Researcher: The target is a 4Fe-4S binding protein from Methanobrevibacter sp., possibly a single domain of it: MLQILVDEDKCTGCGECYEICPKAAKIWKVDRVAHILDLRYCHVCTLCAMECPEQCIKIIRPGQEG

The starting binder is an antibody Fv, numbered sequentially along each chain: VH: QVQLVESGGGVVQPGGSLRLSCAASGFTSSDYYDHWVRQVPGKGLEWVAIIFWLSDYKYYADSVQGRFTISRDNSKKTLFLRMNSLRAEDTAVYYCAKHRRGPHGFNYWGQGTLVTVSS VL: DIQMTQSPSTLSASVGDRVTITCRASQGISNNLAWYQQKPGKAPKLLIYKASTLQSGVPSRFSGSGSGTEFTLTITSLQPEDFATYYCQQFTYLVTFGQGTKVEIK

Here is the predicted structure of the unmutated complex.
Amino acid sequence: MLQILVDEDKCTGCGECYEICPKAAKIWKVDRVAHILDLRYCHVCTLCAMECPEQCIKIIRPGQEG
Amino acid sequence: QVQLVESGGGVVQPGGSLRLSCAASGFTSSDYYDHWVRQVPGKGLEWVAIIFWLSDYKYYADSVQGRFTISRDNSKKTLFLRMNSLRAEDTAVYYCAKHRRGPHGFNYWGQGTLVTVSS
Amino acid sequence: DIQMTQSPSTLSASVGDRVTITCRASQGISNNLAWYQQKPGKAPKLLIYKASTLQSGVPSRFSGSGSGTEFTLTITSLQPEDFATYYCQQFTYLVTFGQGTKVEIK
């Protein structure tokens, strides 16, 4: 199952994950930290994880949970 | 001057294991993503794995998931690829490569090390 | 899995020619595309990133264009040192390379 995990202790709420995501308005909400809304819209790219300056975003792709 | 140098390639039997190393020198910052990329002699390039330097998050190509492990030793500035359950199709030149944060291209490559998986 | 398809597979050209290589992605990748040059026995060398940004130290005769699914690499005046294999590479869905385009002197 696709998961996107945000380490809220490290997240600064900078919004880089929102800015880089092709489906930002459907997937992300950013206030003090980033929050996942609806992963059904996610195309399972890795841009948000690679753009995060704190590297606080981990993507678990389907079939790679363990 | 920045440099990446791979080592540890060689000939190994199918089902065997091998560990590759990539020594980095001359880099003044640590904000680079580390990758392994391979190339079957006479063929195209195939991405293998990435490790995030800060979080240690790792991602693998489907063809190697569960068999290969990327890791690093920051004190020695060395990247590793442990390869288990090797198959004939893993025969390739293995490069380490680096890029900065964001979707940049690989601006730094090593010279490659050859791994041959044959009976 | 995203597929990256280059055309042509092989291209013969003379010094001074304008050369164009195309790369097509099976899904939209915005401008997250890089171009590499590789000579036999050597590691690839980055030429272009973000579809059109020239890497430092790369001659200005190289240029890149495109976005979404269609991209081109252009060499405006082919030089003897440009005979090599060229690869495109997407960065949106992890990493995938195109199959390569070999540029040969005629």
């Amino acid at each position: 199952m696709l998961q996107i995990l945000v380490d809220e202790d490290k997240c600064t709420g900078c919004g880089e994950c929102y800015e880089i995501c092709p489906k930002a308005a459907k997937i992300w909400k950013v206030d003090r930290v980033a929050h996942i809304l609806d992963l059904r819209y996610c195309h399972v790219c890795t841009l948000c994880a690679m753009e995060c300056p704190e590297q606080c975003i981990k993507i678990i792709r389907p079939g790679q949970e363990g | 001057q920045v440099q990446l140098v791979e080592s540890g390639g060689g000939v190994v039997q199918p089902g065997g294991s091998l560990r590759l190393s990539c020594a980095a020198s001359g880099f003044t910052s640590s904000d680079y993503y580390d990758h392994w990329v391979r190339q079957v002699p006479g063929k195209g390039l195939e991405w293998v794995a990435i490790i995030f330097w800060l979080s240690d998050y790792k991602y693998y190509a489907d063809s190697v998931q569960g068999r290969f492990t990327i890791s690093r030793d920051n004190s020695k500035k060395t990247l590793f690829l442990r390869m288990n359950s090797l198959r004939a199709e893993d025969t390739a030149v293995y490069y380490c490569a680096k890029h900065r944060r964001g979707p940049h291209g690989f601006n730094y490559w090593g010279q490659g090390t050859l791994v041959t998986v044959s009976s | 899995d995203i597929q990256m398809t280059q055309s042509p597979s092989t291209l013969s050209a003379s010094v001074g020619d304008r050369v164009t290589i195309t790369c097509r992605a099976s899904q939209g990748i915005s401008n997250n595309l890089a171009w590499y040059q590789q000579k036999p026995g050597k590691a690839p060398k980055l030429l272009i990133y973000k579809a059109s940004t020239l890497q430092s130290g790369v001659p200005s005769r190289f240029s890149g264009s495109g976005s979404g699914t269609e991209f081109t690499l252009t060499i405006t005046s082919l030089q003897p040192e440009d005979f090599a294999t060229y690869y495109c590479q997407q960065f949106t869905y992890l990493v995938t390379f195109g199959q390569g385009t070999k540029v040969e002197i005629k």

How does it sit?

Modeller: Heavy CDR-H2 lies along the target from A49 to I59, with several residues gathered around target Q55. Heavy Y33 and R101 reach target M50 and E51 respectively, while light CDR-L3 covers target C45, T46, L47 and M50. All structures and shifts in binding discussed here are computed predictions, unchecked by experiment. Each variant is compared with the template, the best design so far.

Researcher: What happens with heavy F to S at position 52 and Y to L at position 57?

Modeller: The variant ranks far worse. In the template, heavy F52 rests against target A49, M50 and Q55, and heavy Y57 against target I57 and K58. Removing both rings probably costs packing, though no reliable pose emerges.

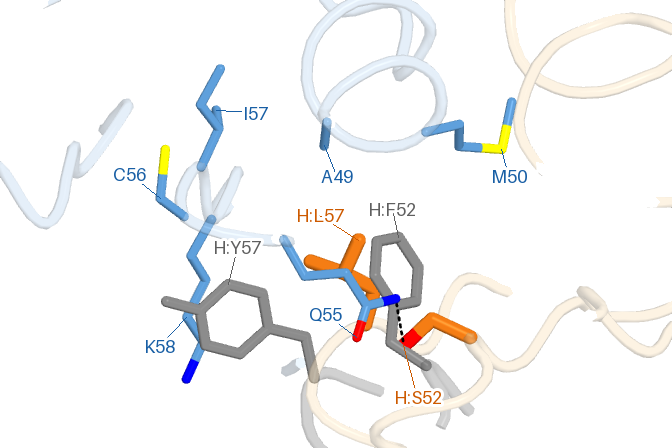
Heavy F to S at position 52 and Y to L at position 57 near target M50 and I57, with old side chains gray, new ones orange and target residues blue. Each close-up shows one of several predicted models, with close polar atoms joined by dashes; only those that persist from model to model count as bonds in the text.

Researcher: And light T to R at position 92?

Modeller: It ranks far worse. Light T92 touches target L47 and forms a backbone-to-backbone hydrogen bond with target T46. The variant's placement is uncertain, but a long, charged arginine may not fit so close.

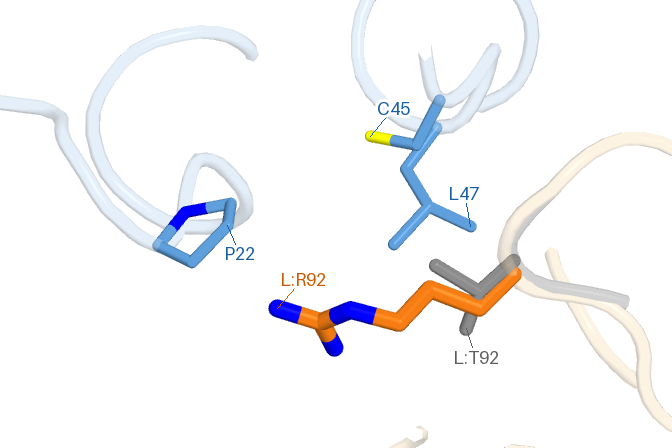
Light T to R at position 92, near target C45 and L47.

Researcher: Heavy S to E at position 55, with R to N at position 101?

Modeller: This pair ranks much worse. Heavy S55 hydrogen-bonds through its backbone to target Q55, and heavy R101 forms a salt bridge with target E51. Without a dependable new structure or separate substitutions, neither can take the blame.

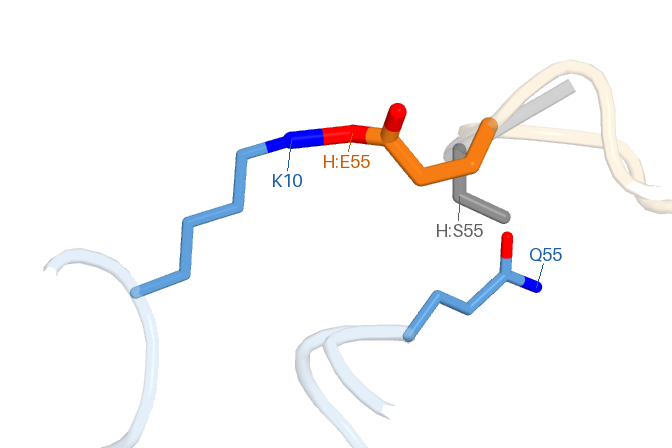
Heavy S to E at position 55, near target K10 and Q55.

Researcher: What about heavy L to I at position 54 and light L to A at position 94?

Modeller: That ranks worse. The heavy leucine lies against target E54 and Q55, the light one against target T46. Reshaping one and shortening the other might loosen the fit, but the new contacts are unresolved.

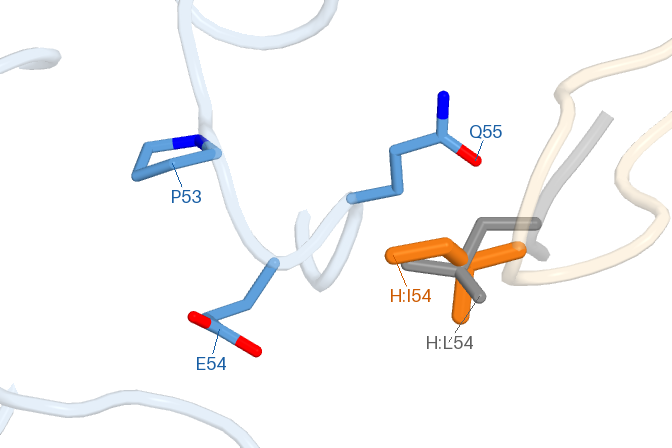
Heavy L to I at position 54, beside target E54 and Q55.

Researcher: Heavy R to Y at position 101?

Modeller: The ranking is essentially unchanged, so the template stays. This CDR-H3 arginine bonds to target E51 and touches target P53, whereas tyrosine holds no lasting contact. The salt bridge therefore seems to contribute little overall.

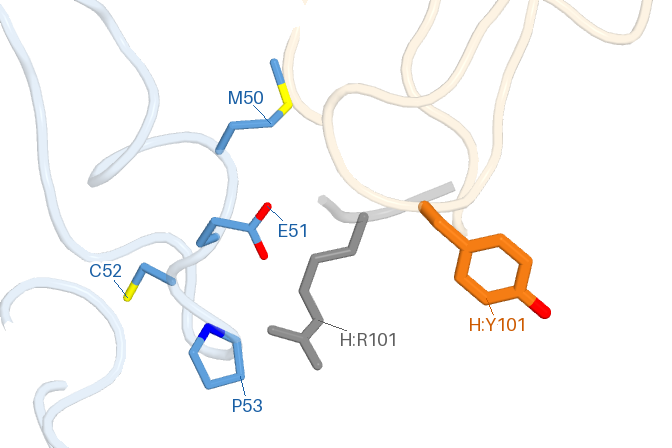
Heavy R to Y at position 101, near target E51 and P53.

Researcher: How about heavy I to L at position 50 with Y to H at position 59?

Modeller: Together they rank far worse. Heavy I50 only grazes target M50, but heavy Y59 leans on target I59 and hydrogen-bonds to its backbone. The shorter histidine may miss that bond, although the pose is too uncertain to tell.

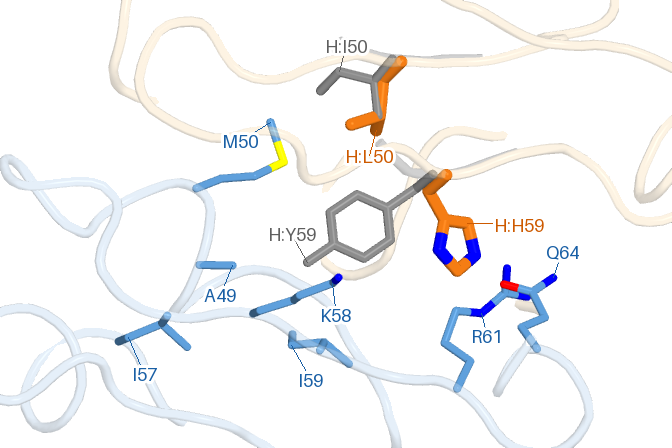
Heavy I to L at position 50 and Y to H at position 59, overlaid on the template's pose near target M50 and I59.

Researcher: And heavy I to P at position 50?

Modeller: Proline ranks worse. Isoleucine's marginal contact with target M50 hardly explains this, and the variant has no convincing placement. Proline may distort the backbone supporting CDR-H2.

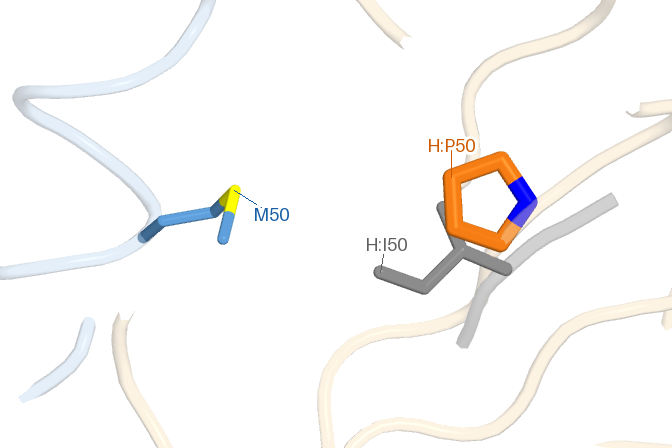
Heavy I to P at position 50, near target M50.

Researcher: Heavy F to I at position 52?

Modeller: On its own, it ranks far worse. No trustworthy pose results, but isoleucine, branching close to the backbone, probably cannot reproduce the ring's fit against target A49, M50 and Q55.

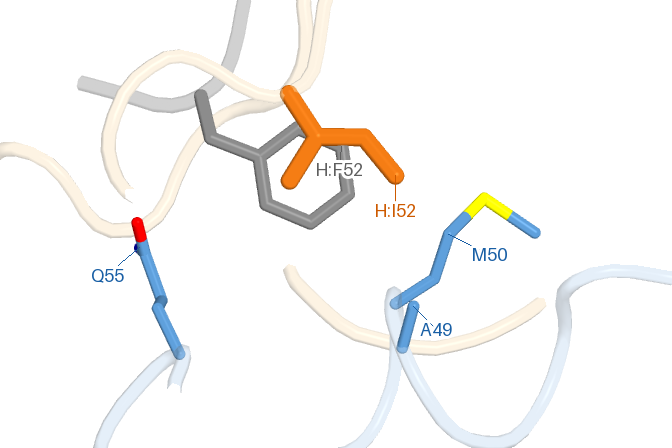
Heavy F to I at position 52, near target A49, M50 and Q55.

Researcher: Heavy L to F at position 54, with G to H at position 102?

Modeller: The combination ranks much worse. Heavy L54 sits against target E54 and Q55, and heavy G102 just skims target M50 and E51. Either new ring might crowd the interface, but without a reliable pose the cause stays open.

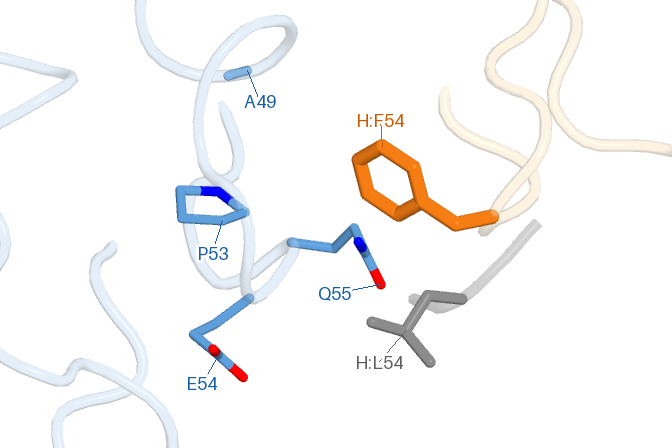
Heavy L to F at position 54, near target P53, E54 and Q55.

Researcher: What of heavy G to R at position 102 with light Y to I at position 93?

Modeller: This ranks better and becomes the template. Light Y93 touches target C45, whereas light I93 nestles against target T46 and M50 and makes a backbone hydrogen bond to that threonine. Light T92 loses its own bond there. Heavy R102 only brushes target E51, much like the glycine. The contacts suggest better hydrophobic packing by CDR-L3, but neither substitution is isolated.

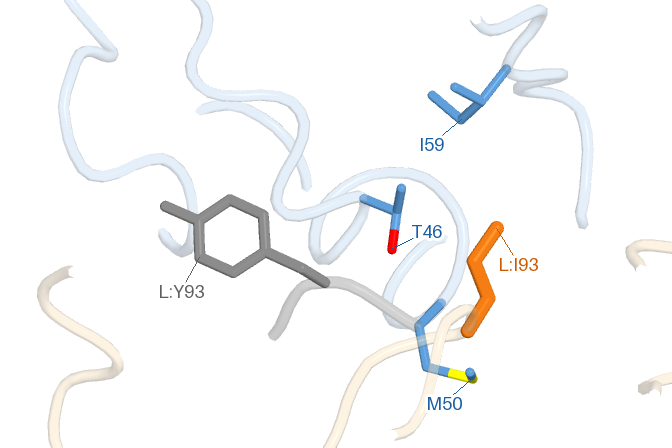
Light Y to I at position 93 near target T46 and M50, with the old binder overlaid on the new pose.

Researcher: Heavy Y to F at position 33?

Modeller: Phenylalanine ranks better and is carried forward. Without its hydroxyl, this CDR-H1 ring loses hydrogen bonds to target Q55 and the target M50 backbone, yet still packs against both residues. Light N32 also gains contact with target L47. Perhaps those bonds do not repay the cost of stripping water from the hydroxyl.

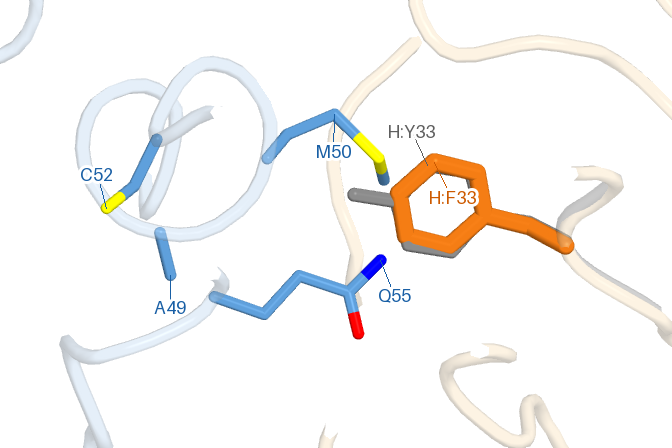
Heavy Y to F at position 33, near target M50 and Q55.

Researcher: Heavy R to F at position 101, plus light L to Y at position 94?

Modeller: The pair ranks better, and both join the template. Heavy F101 trades arginine's hydrogen bond to the target E51 backbone for broader packing across target E51, C52 and P53. Light Y94 keeps leucine's contact with target R61, adds a hydrogen bond to it and reaches target T46. Either ring could account for the gain.

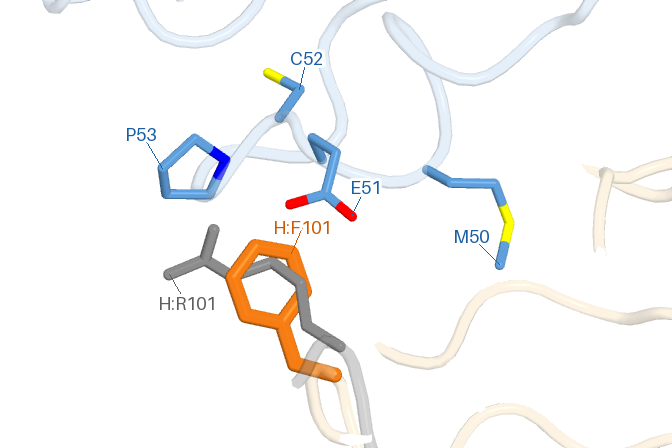
Heavy R to F at position 101, near target E51, C52 and P53.

Researcher: What does heavy S to G at position 55 do?

Modeller: It ranks worse. Serine's packing and backbone bond with target Q55 disappear, and heavy L54 loses target E54. A new salt bridge from heavy D56 to target K10 apparently cannot compensate. Glycine may leave the loop too flexible.

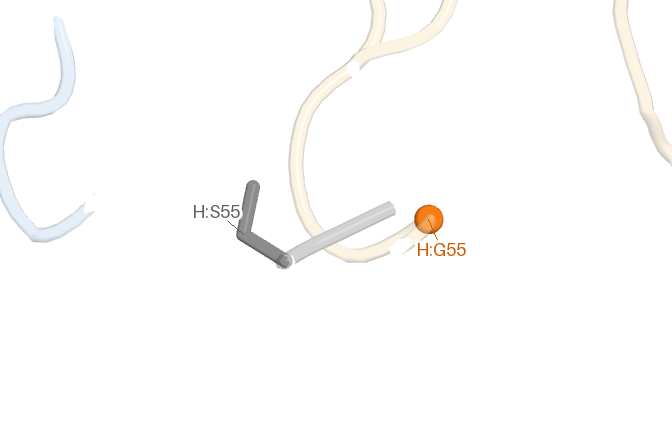
Heavy S to G at position 55, with the old binder overlaid on the new pose.

Researcher: Heavy F to L at position 52 with S to R at position 55?

Modeller: That ranks about level, and the template stays. Heavy L52 keeps target Q55 but loses target M50. Heavy R55 gives up the backbone bond to target Q55, bonds to the target E54 backbone and touches target K10. Elsewhere, heavy W53 gains a bond to target Q55, and light N32 one to target E51. Gains and losses may cancel.

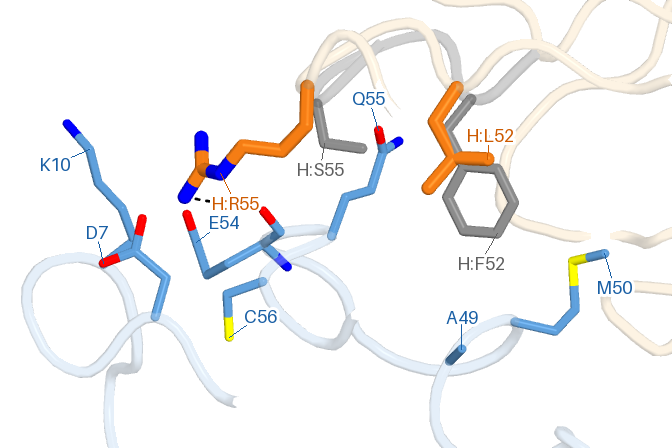
Heavy F to L at position 52 and S to R at position 55, near target K10, M50, E54 and Q55.

Researcher: And heavy F to S at position 52 with H to F at position 99?

Modeller: The result ranks far worse. Heavy H99 scarcely reaches target M50, while heavy F52 presses on target M50 and Q55. Losing that ring is a plausible cause, though the variant cannot be placed reliably.

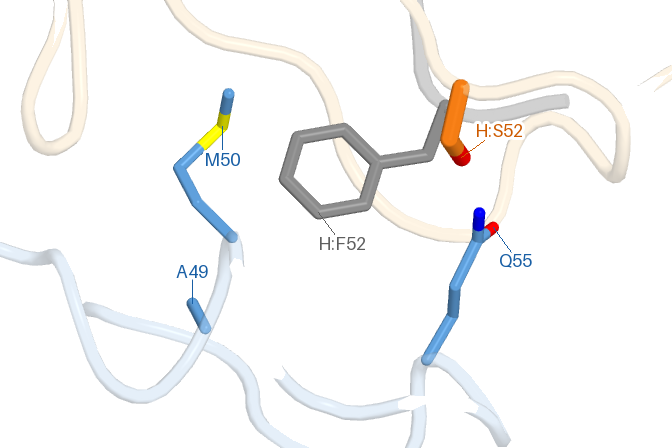
Heavy F to S at position 52, overlaid on the template's pose near target M50 and Q55.

Researcher: Heavy L to I at position 54 with R to G at position 102?

Modeller: This variant ranks worse. Heavy I54 holds target Q55 but loses target E54. In this template heavy R102 forms salt bridges with target E16 and E51, which glycine cannot make. Both losses may matter, despite a new contact between heavy F33 and target M50.

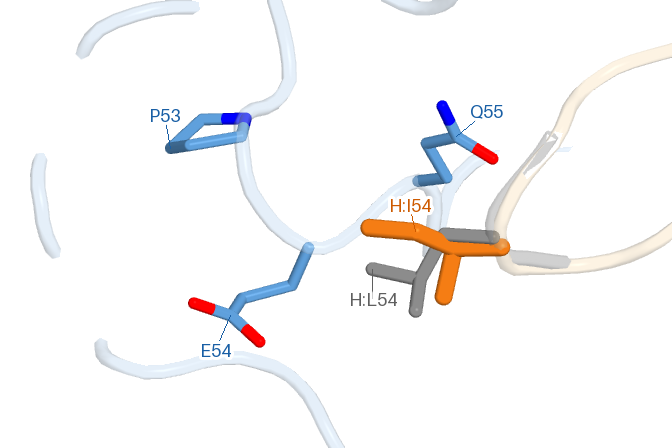
Heavy L to I at position 54, near target P53, E54 and Q55.

Researcher: And heavy L to I at position 54 with Y to W at position 59?

Modeller: It ranks far worse. Heavy I54 again loses target E54. Heavy W59 touches target T46, I59 and R61 but lacks tyrosine's bond to the target I59 backbone. Heavy Y57 takes up that bond while losing target I57, and heavy S55 stops packing against target Q55. The bulkier ring may unsettle CDR-H2, though its effect is not isolated.

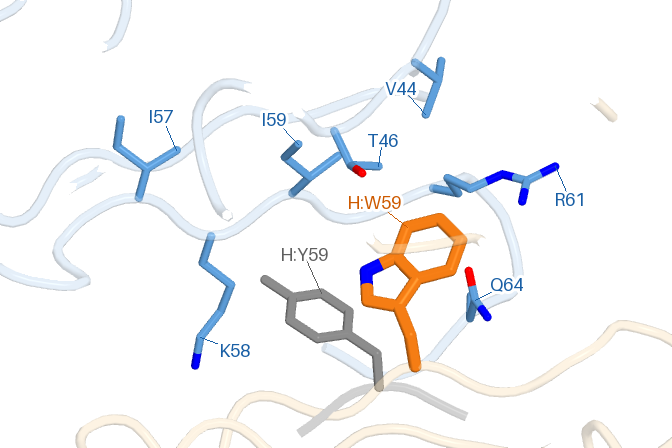
Heavy Y to W at position 59, near target T46, I59 and R61.

Researcher: Which design is best overall?

Modeller: The one carrying heavy F33, F101 and R102 with light I93 and Y94: VH: QVQLVESGGGVVQPGGSLRLSCAASGFTSSDYFDHWVRQVPGKGLEWVAIIFWLSDYKYYADSVQGRFTISRDNSKKTLFLRMNSLRAEDTAVYYCAKHRFRPHGFNYWGQGTLVTVSS VL: DIQMTQSPSTLSASVGDRVTITCRASQGISNNLAWYQQKPGKAPKLLIYKASTLQSGVPSRFSGSGSGTEFTLTITSLQPEDFATYYCQQFTIYVTFGQGTKVEIK

It ranks far better than the start, and its predicted interface is moderately confident.

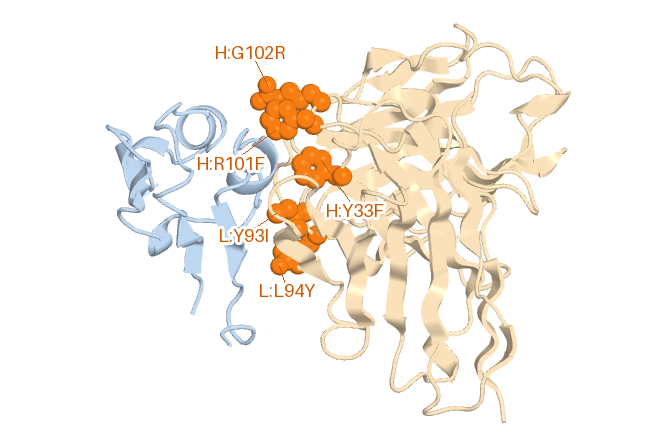
The final complex, with the target pale blue, the binder pale orange and substituted side chains as orange spheres.

Researcher: What does this target want from a binder?

Modeller: The predictions favor hydrophobic packing around target M50 and Q55, with phenylalanine at heavy 33 and 52. They favor keeping heavy L54 and S55, whose backbones bond to target Q55, and heavy Y57 and Y59 along the target strand from I57 to I59. From paired substitutions, they support a ring at heavy 101 over target P53, a positive charge at heavy 102 near target E16 and E51, isoleucine at light 93 against target T46 and M50, and tyrosine at light 94 reaching target R61.

They argue against isoleucine at heavy 52, proline at heavy 50, glycine at heavy 55 and arginine at light 92. Serine at heavy 52, isoleucine or phenylalanine at heavy 54, and histidine or tryptophan at heavy 59 also look unfavorable, though each appears only alongside another substitution.